A helical surface that mixes small nonpolar side chains with lysines and a few aromatic rings poses an awkward chemical problem: a binder has to cover the greasy parts without burying charges or polar groups unpaired. Here the surface belonged to a transposase IS200-like domain-containing protein, and the binder was a nanobody. All structures were computed, and each verdict comes from predicted interface scores rather than measured affinity.

Target sequence: MNSQTSKVYLFIHVITCVKNKEPLLTKPVRTVLFAHIKKHATENGINVLSVNGTDDHMHIVVQMMPTQNLAQIMKSIRTDSSAWINDGNFIKSHFEWEEGFAALSVSPSGIKQVLDYLEKQEEHHKTKTLESELEVFQKIQI

Starting nanobody: QVQLVESGGGLVQPGRSLRLSCAASGYTFSDNFMAWYRQAPGKQRELVASILDSGETSYADSVKGRFTISRDNGKNTVYLQMNSLKPEDTAVYYCNVPPRNYWGQGTQVTVSS

A model of the two together, with the target as the first chain:
Amino acid sequence: MNSQTSKVYLFIHVITCVKNKEPLLTKPVRTVLFAHIKKHATENGINVLSVNGTDDHMHIVVQMMPTQNLAQIMKSIRTDSSAWINDGNFIKSHFEWEEGFAALSVSPSGIKQVLDYLEKQEEHHKTKTLESELEVFQKIQI
Amino acid sequence: QVQLVESGGGLVQPGRSLRLSCAASGYTFSDNFMAWYRQAPGKQRELVASILDSGETSYADSVKGRFTISRDNGKNTVYLQMNSLKPEDTAVYYCNVPPRNYWGQGTQVTVSS
């Protein structure tokens, strides 16, 4: 739990893809899905700063409390959202997220740029592919 | 008990307009997302339009610019204004409150000359 003596700013940008990159998240579907994800997150104490995406993937930016676990946050969001889509008959086929997700920490000075990037996801994907977005993770060498 | 009743369908010529209505009872839609779906013969049901509780709307590419979803919270009703209808729009149209699995009879829209 954040105490009044600790000041923690942890921002994580996560990308998760539809299984097999199937383009199942048409705009009317993802509009309701992302709204649901925000509501689910709030109900479970998860601070989602932004969620957006395209037909085949989703970007989420979360601000984590020091007591939270990223794997548990993502499991909560991904398990609930896939069940929600399947129960709601939004898509006739069975919806699943691809195994795994990509995550990158975001500095406090960089958070506005990342949030702007999420806001413009449809525009970005007119000229860029999911593979190019993930390329930054492939170049990280520590 | 939730009931959703679609109306306003019919047989029309291409290029004409129809306005569909969906009245809800036993349920207040103002706190929820609303959506219109359609199902053509031999095809899967597809989501064509959605409207959030905030009023934000979105549309499938096949209907964007021609269809408009709206809601009247005072009448507990959601509408679909369908302009410039094409034969490809022929389907049974349903409204739904996601993720609820309640489906009414729908309303038939047939676009043919």

Numbering is sequential along each chain, not an antibody scheme. In the starting model, the binder's Phe33 (CDR1), Leu47 (framework), Leu52 and Ser58 (both CDR2) lay along the target's helical stretch from Lys27 to Lys39, and its Asp53 formed a salt bridge with Lys39. In CDR3, Pro98 and Pro99 covered target Trp84, Pro98 also met Phe90, and Asn101 hydrogen-bonded to Asn89. Each candidate was built from and compared with the best design so far, called the reference.

The first candidate, D31W, scored below the starting design. Asp31 in CDR1 had only grazed target Lys39, and with tryptophan there the binder could not be placed reliably. Losing a negative charge near the lysine or adding a large ring at the rim may have been responsible.

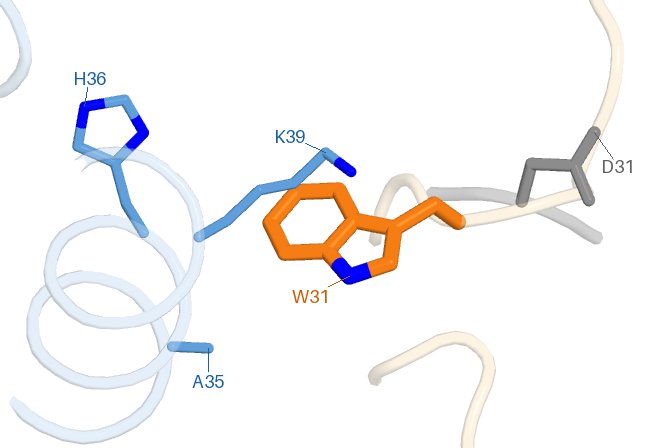
D31W near target Ala35, His36 and Lys39, with the old side chain in gray, the new one in orange and target residues in blue. Each close-up shows one of several predicted models, with close polar atoms joined by dashes; the text counts only contacts that most of the models share.

L52I+Y59L was predicted to strengthen binding and became the reference. Both changes lay in CDR2. Ile52 covered target Thr31, Val32 and Ala35 as leucine had, while Leu59, like tyrosine, only skirted Lys27 and Pro28. Nearby, binder Ser50 gained a hydrogen bond to the backbone of Pro28, suggesting a small shift in fit that cannot be assigned to either change alone.

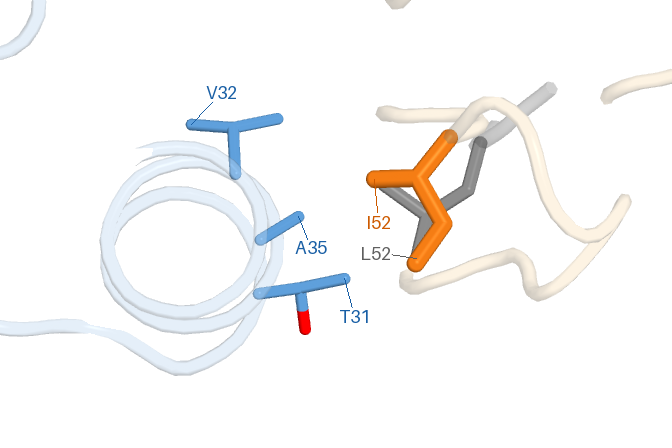
L52I beside target Thr31, Val32 and Ala35.

With F33W, predicted binding was reduced, and the change was dropped. The binder's Phe33 had rested against target Val32, Ala35, His36, Lys39 and Trp84, whereas the tryptophan variant gave no dependable complex. The larger ring may not have fitted with the rest of the binder as it then stood.

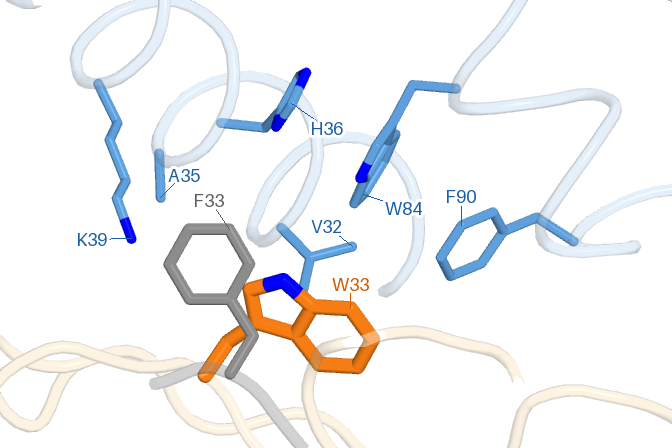
F33W among target Val32, Ala35, His36, Lys39, Trp84 and Phe90.

F33W+I52L+S58G scored far above the reference and replaced it. Trp33 lay against target Val32, Ala35, His36 and Trp84, without phenylalanine's contact to Lys39, and the restored Leu52 still covered Thr31, Val32 and Ala35. Gly58 gave up serine's hydrogen bond to Thr31 and most of its contact with Lys27, Pro28 and Thr31. Target Lys39 also lost its salt bridge to binder Asp53 and a hydrogen bond to the backbone of binder Asp31.

Since F33W alone had been predicted to be harmful, one or both CDR2 changes made the difference. Perhaps they let the binder settle in a way that accommodated the indole ring, repaying the lost polar contacts.

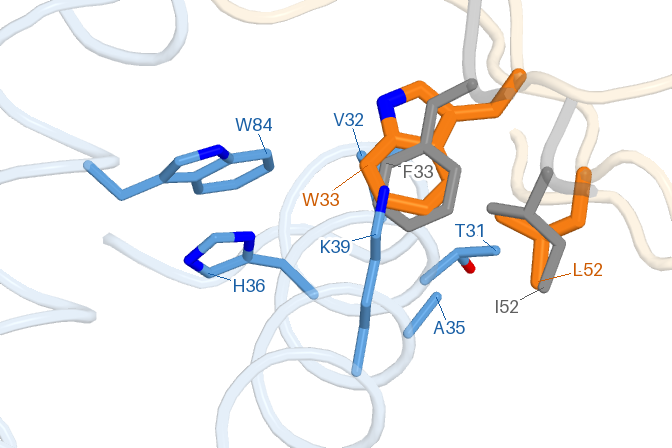
F33W and I52L with target Thr31, Val32, Ala35, His36, Lys39 and Trp84.

L59F was predicted to be very harmful, so Leu59 stayed. Neither side chain made more than glancing contact with target Lys27 and Pro28, but binder Glu56 lost its contact with Thr31, and binder Pro98 its contact with Phe90. The ring may have disturbed the fit indirectly; its own contacts do not explain so large a drop.

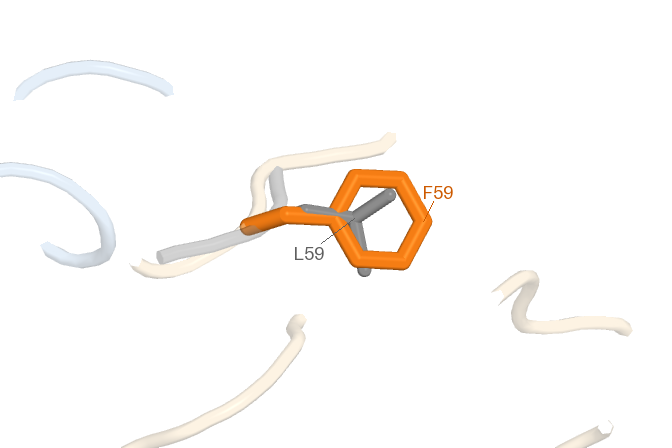
L59F, with the old binder laid onto the new pose and no target residue close enough to draw.

Predicted binding fell sharply for W33Y+G58V+N101S, which yielded no trustworthy binding mode. These changes replaced the indole between the target helix and Trp84, added a branched side chain beside target Lys27, Pro28 and Thr31, and shortened the CDR3 residue that had bonded to Asn89. Any of them could have contributed.

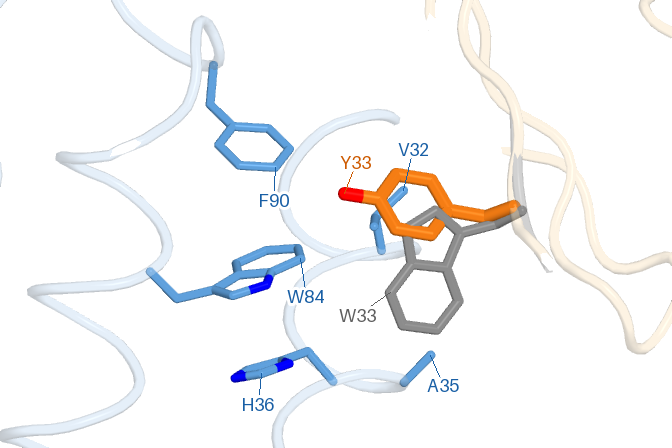
W33Y, with the variant laid onto the earlier design's pose, near target Val32, Ala35, His36, Trp84 and Phe90.

The single change S50F scored far below the reference. Ser50 in CDR2 had sat against target Pro28 and hydrogen-bonded to its backbone, and the variant had no well-defined position on the target. Phenylalanine's side chain cannot make that bond and was probably too large for a spot so close to the helix.

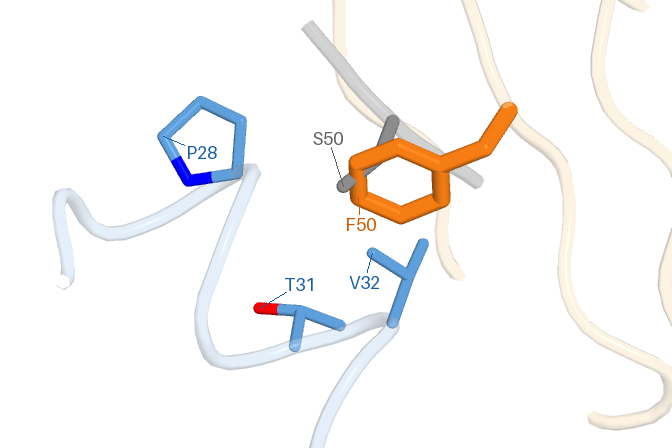
S50F next to target Pro28, Thr31 and Val32.

P99D was predicted to be helpful and was carried forward. In CDR3, Pro99 had leaned on target Trp84, whereas Asp99 formed a salt bridge with Lys39. That lysine had earlier lost its pairing with binder Asp53, so a new carboxylate partner plausibly helped in this setting.

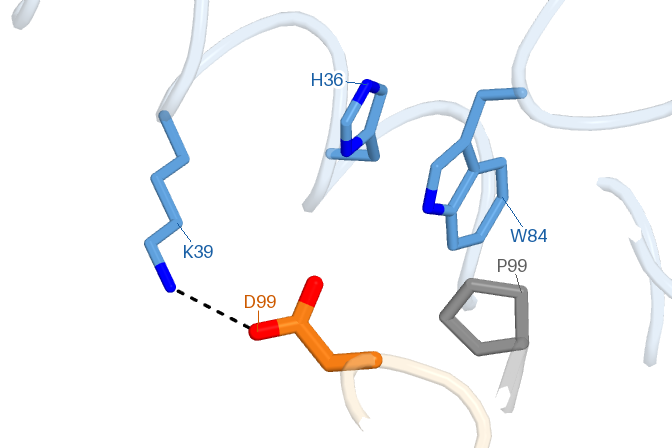
P99D, with the old binder laid onto the new pose, near target His36, Lys39 and Trp84.

N32D+P98I+R100K improved predicted binding, and all three changes entered the reference. Binder Pro98 had by then touched only target Phe90, while Ile98 reached Val32, Trp84 and Phe90, a nonpolar cluster well suited to a branched hydrocarbon. Binder positions 32 (CDR1) and 100 (CDR3) made no consistent target contact before or after. Isoleucine is therefore the likeliest contributor, although it was never tested alone. In this model, binder Asp99 lay against target Trp84 and hydrogen-bonded to it, in place of the salt bridge.

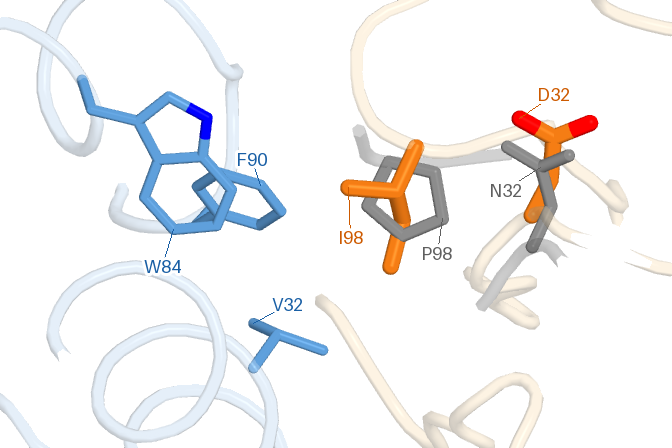
P98I and N32D, shown with target Val32, Trp84 and Phe90.

L52F+D99E was predicted to weaken binding greatly. Leu52 had fitted over target Thr31, Val32 and Ala35, and Asp99 had engaged Trp84, but no convincing complex emerged once both were replaced. A rigid ring may have crowded the helix, or the longer acid may have misplaced its carboxylate.

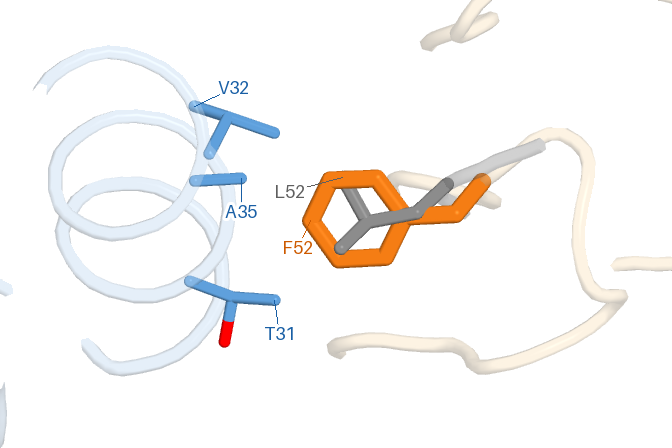
L52F facing target Thr31, Val32 and Ala35.

G58Q was far inferior by the score. Gly58 had just brushed target Lys27, Pro28 and Thr31, and with glutamine the binder's placement became uncertain. Serine had been accommodated in earlier designs, so the position may simply lack room for a long side chain, or this version of CDR2 may have depended on glycine's flexibility.

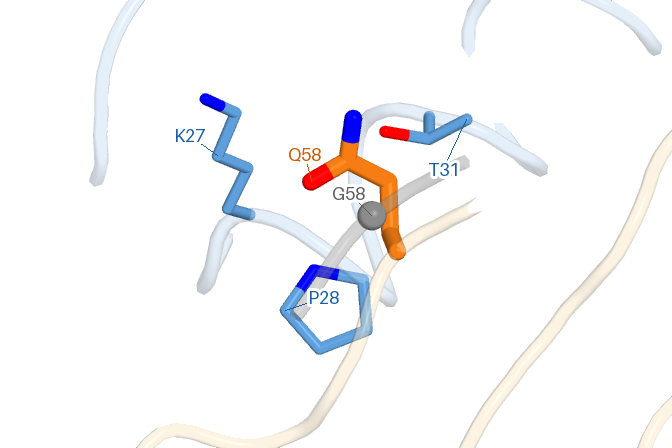
G58Q beside target Lys27, Pro28 and Thr31.

For W33L+S50F+G58L, predicted binding was greatly reduced, with no reliable arrangement to inspect. Leucine offered less surface than Trp33 had spread over target Val32, Ala35, His36 and Trp84, while the two CDR2 changes added bulk near target Pro28. S50F had already scored very poorly alone, so the result says little about either leucine.

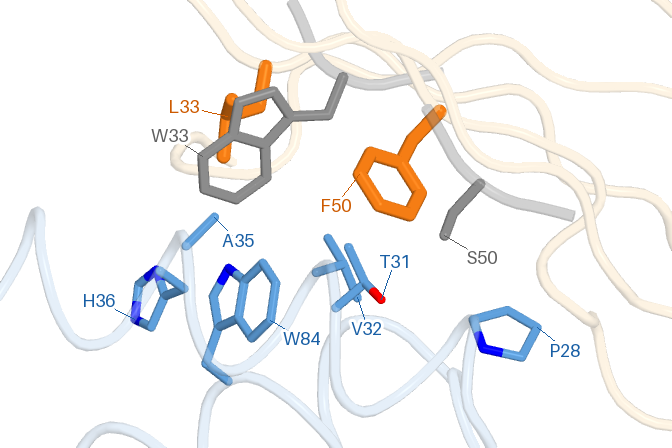
S50F and W33L with target Pro28, Thr31, Val32, Ala35, His36 and Trp84.

W33F+L59Y+I98H scored far below the reference. Phe33 kept tryptophan's target partners and added Lys39, and Tyr59 remained at the fringe of Lys27 and Pro28. His98 lost target Val32 but touched Trp84, Gly88 and Phe90 and hydrogen-bonded to the Trp84 backbone. In the framework, Leu47 gained contact with target Phe90, Ala60 lost Pro28, and Asp61 no longer sat near the like-charged target Asp55.

Several of these shifts look attractive on paper, which shows how a tally of contacts can mislead. The cost may have come from the smaller ring at 33, the more polar residue at 98, or the aromatic at 59, which would echo L59F.

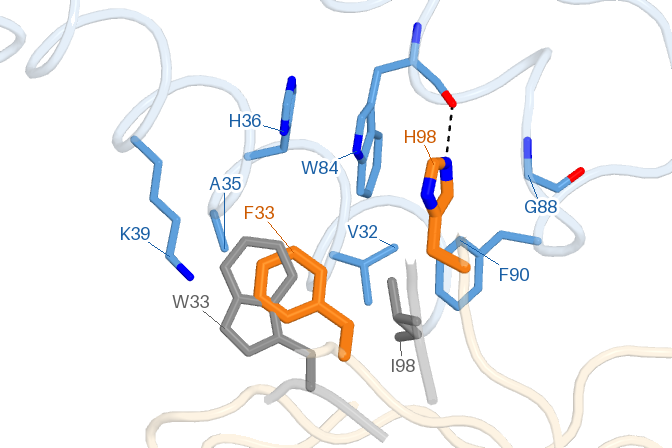
W33F and I98H with target Val32, Ala35, His36, Lys39, Trp84, Gly88 and Phe90.

The reversion D99P left predicted binding essentially unchanged, and the reference kept Asp99. Proline gave up the hydrogen bond to target Trp84 and hardly reached that residue. The bond thus seems to have been worth little with Ile98 present, and aspartate's earlier advantage probably depended on its surroundings.

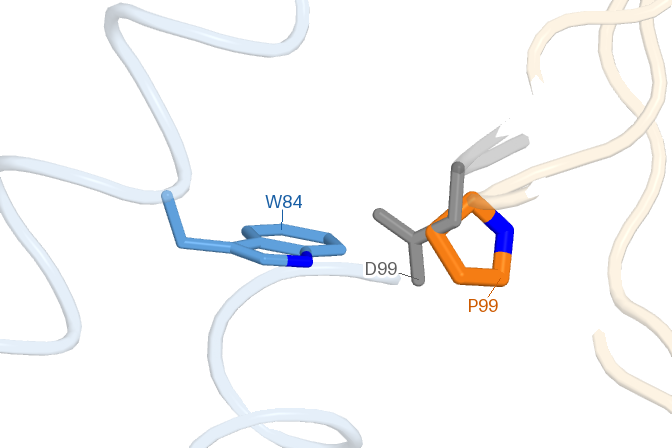
D99P next to target Trp84.

S50N+L52P+D99L was predicted to be strongly harmful, and the binder found no clear position. The replaced residues had engaged the target's Pro28, its Thr31, Val32 and Ala35 patch, and its Trp84, respectively. Because position 99 had just tolerated losing its acid, suspicion falls more on CDR2, where asparagine could crowd the helix and proline could distort the binder's backbone, but none of these changes was isolated.

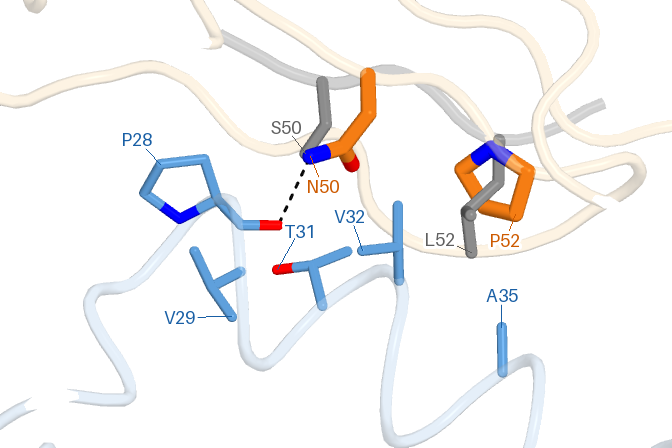
S50N and L52P along target Pro28, Val29, Thr31, Val32 and Ala35.

The best design overall was the reference established by N32D+P98I+R100K. It scored far above the start, had a confidently predicted interface, and carried the net changes N32D+F33W+S58G+Y59L+P98I+P99D+R100K.

Final nanobody: QVQLVESGGGLVQPGRSLRLSCAASGYTFSDDWMAWYRQAPGKQRELVASILDSGETGLADSVKGRFTISRDNGKNTVYLQMNSLKPEDTAVYYCNVIDKNYWGQGTQVTVSS

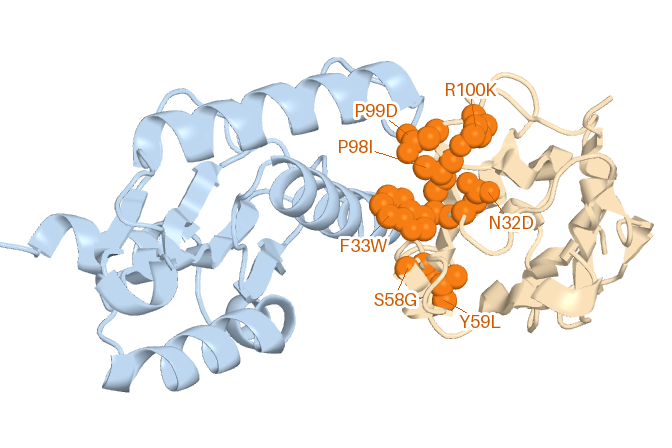
The whole final complex, with the target in pale blue, the binder in pale orange and side chains that differ from the start as orange spheres.

Against this target, the predictions favor continuous nonpolar cover from the helix around Val32 across to Trp84 and Phe90. On the binder, that means tryptophan at 33, an aliphatic residue such as leucine at 52 and a branched hydrophobe such as isoleucine at 98, with framework Leu47 and Ala60 against target Pro28. Tryptophan was favored only alongside Leu52 and Gly58, so those three are best treated as a set.

Near target Pro28, the predictions favor small binder residues: serine at 50 for its hydrogen bond to the target backbone, and glycine at 58. Leucine is preferred at 59, while 99 can be aspartate or proline, and a salt bridge to target Lys39 appears optional. They argue against bulk at binder positions 50 and 58, an aromatic ring at 59 and tryptophan at 31, and, on the weaker evidence of combined changes, against phenylalanine or proline at 52 and histidine at 98.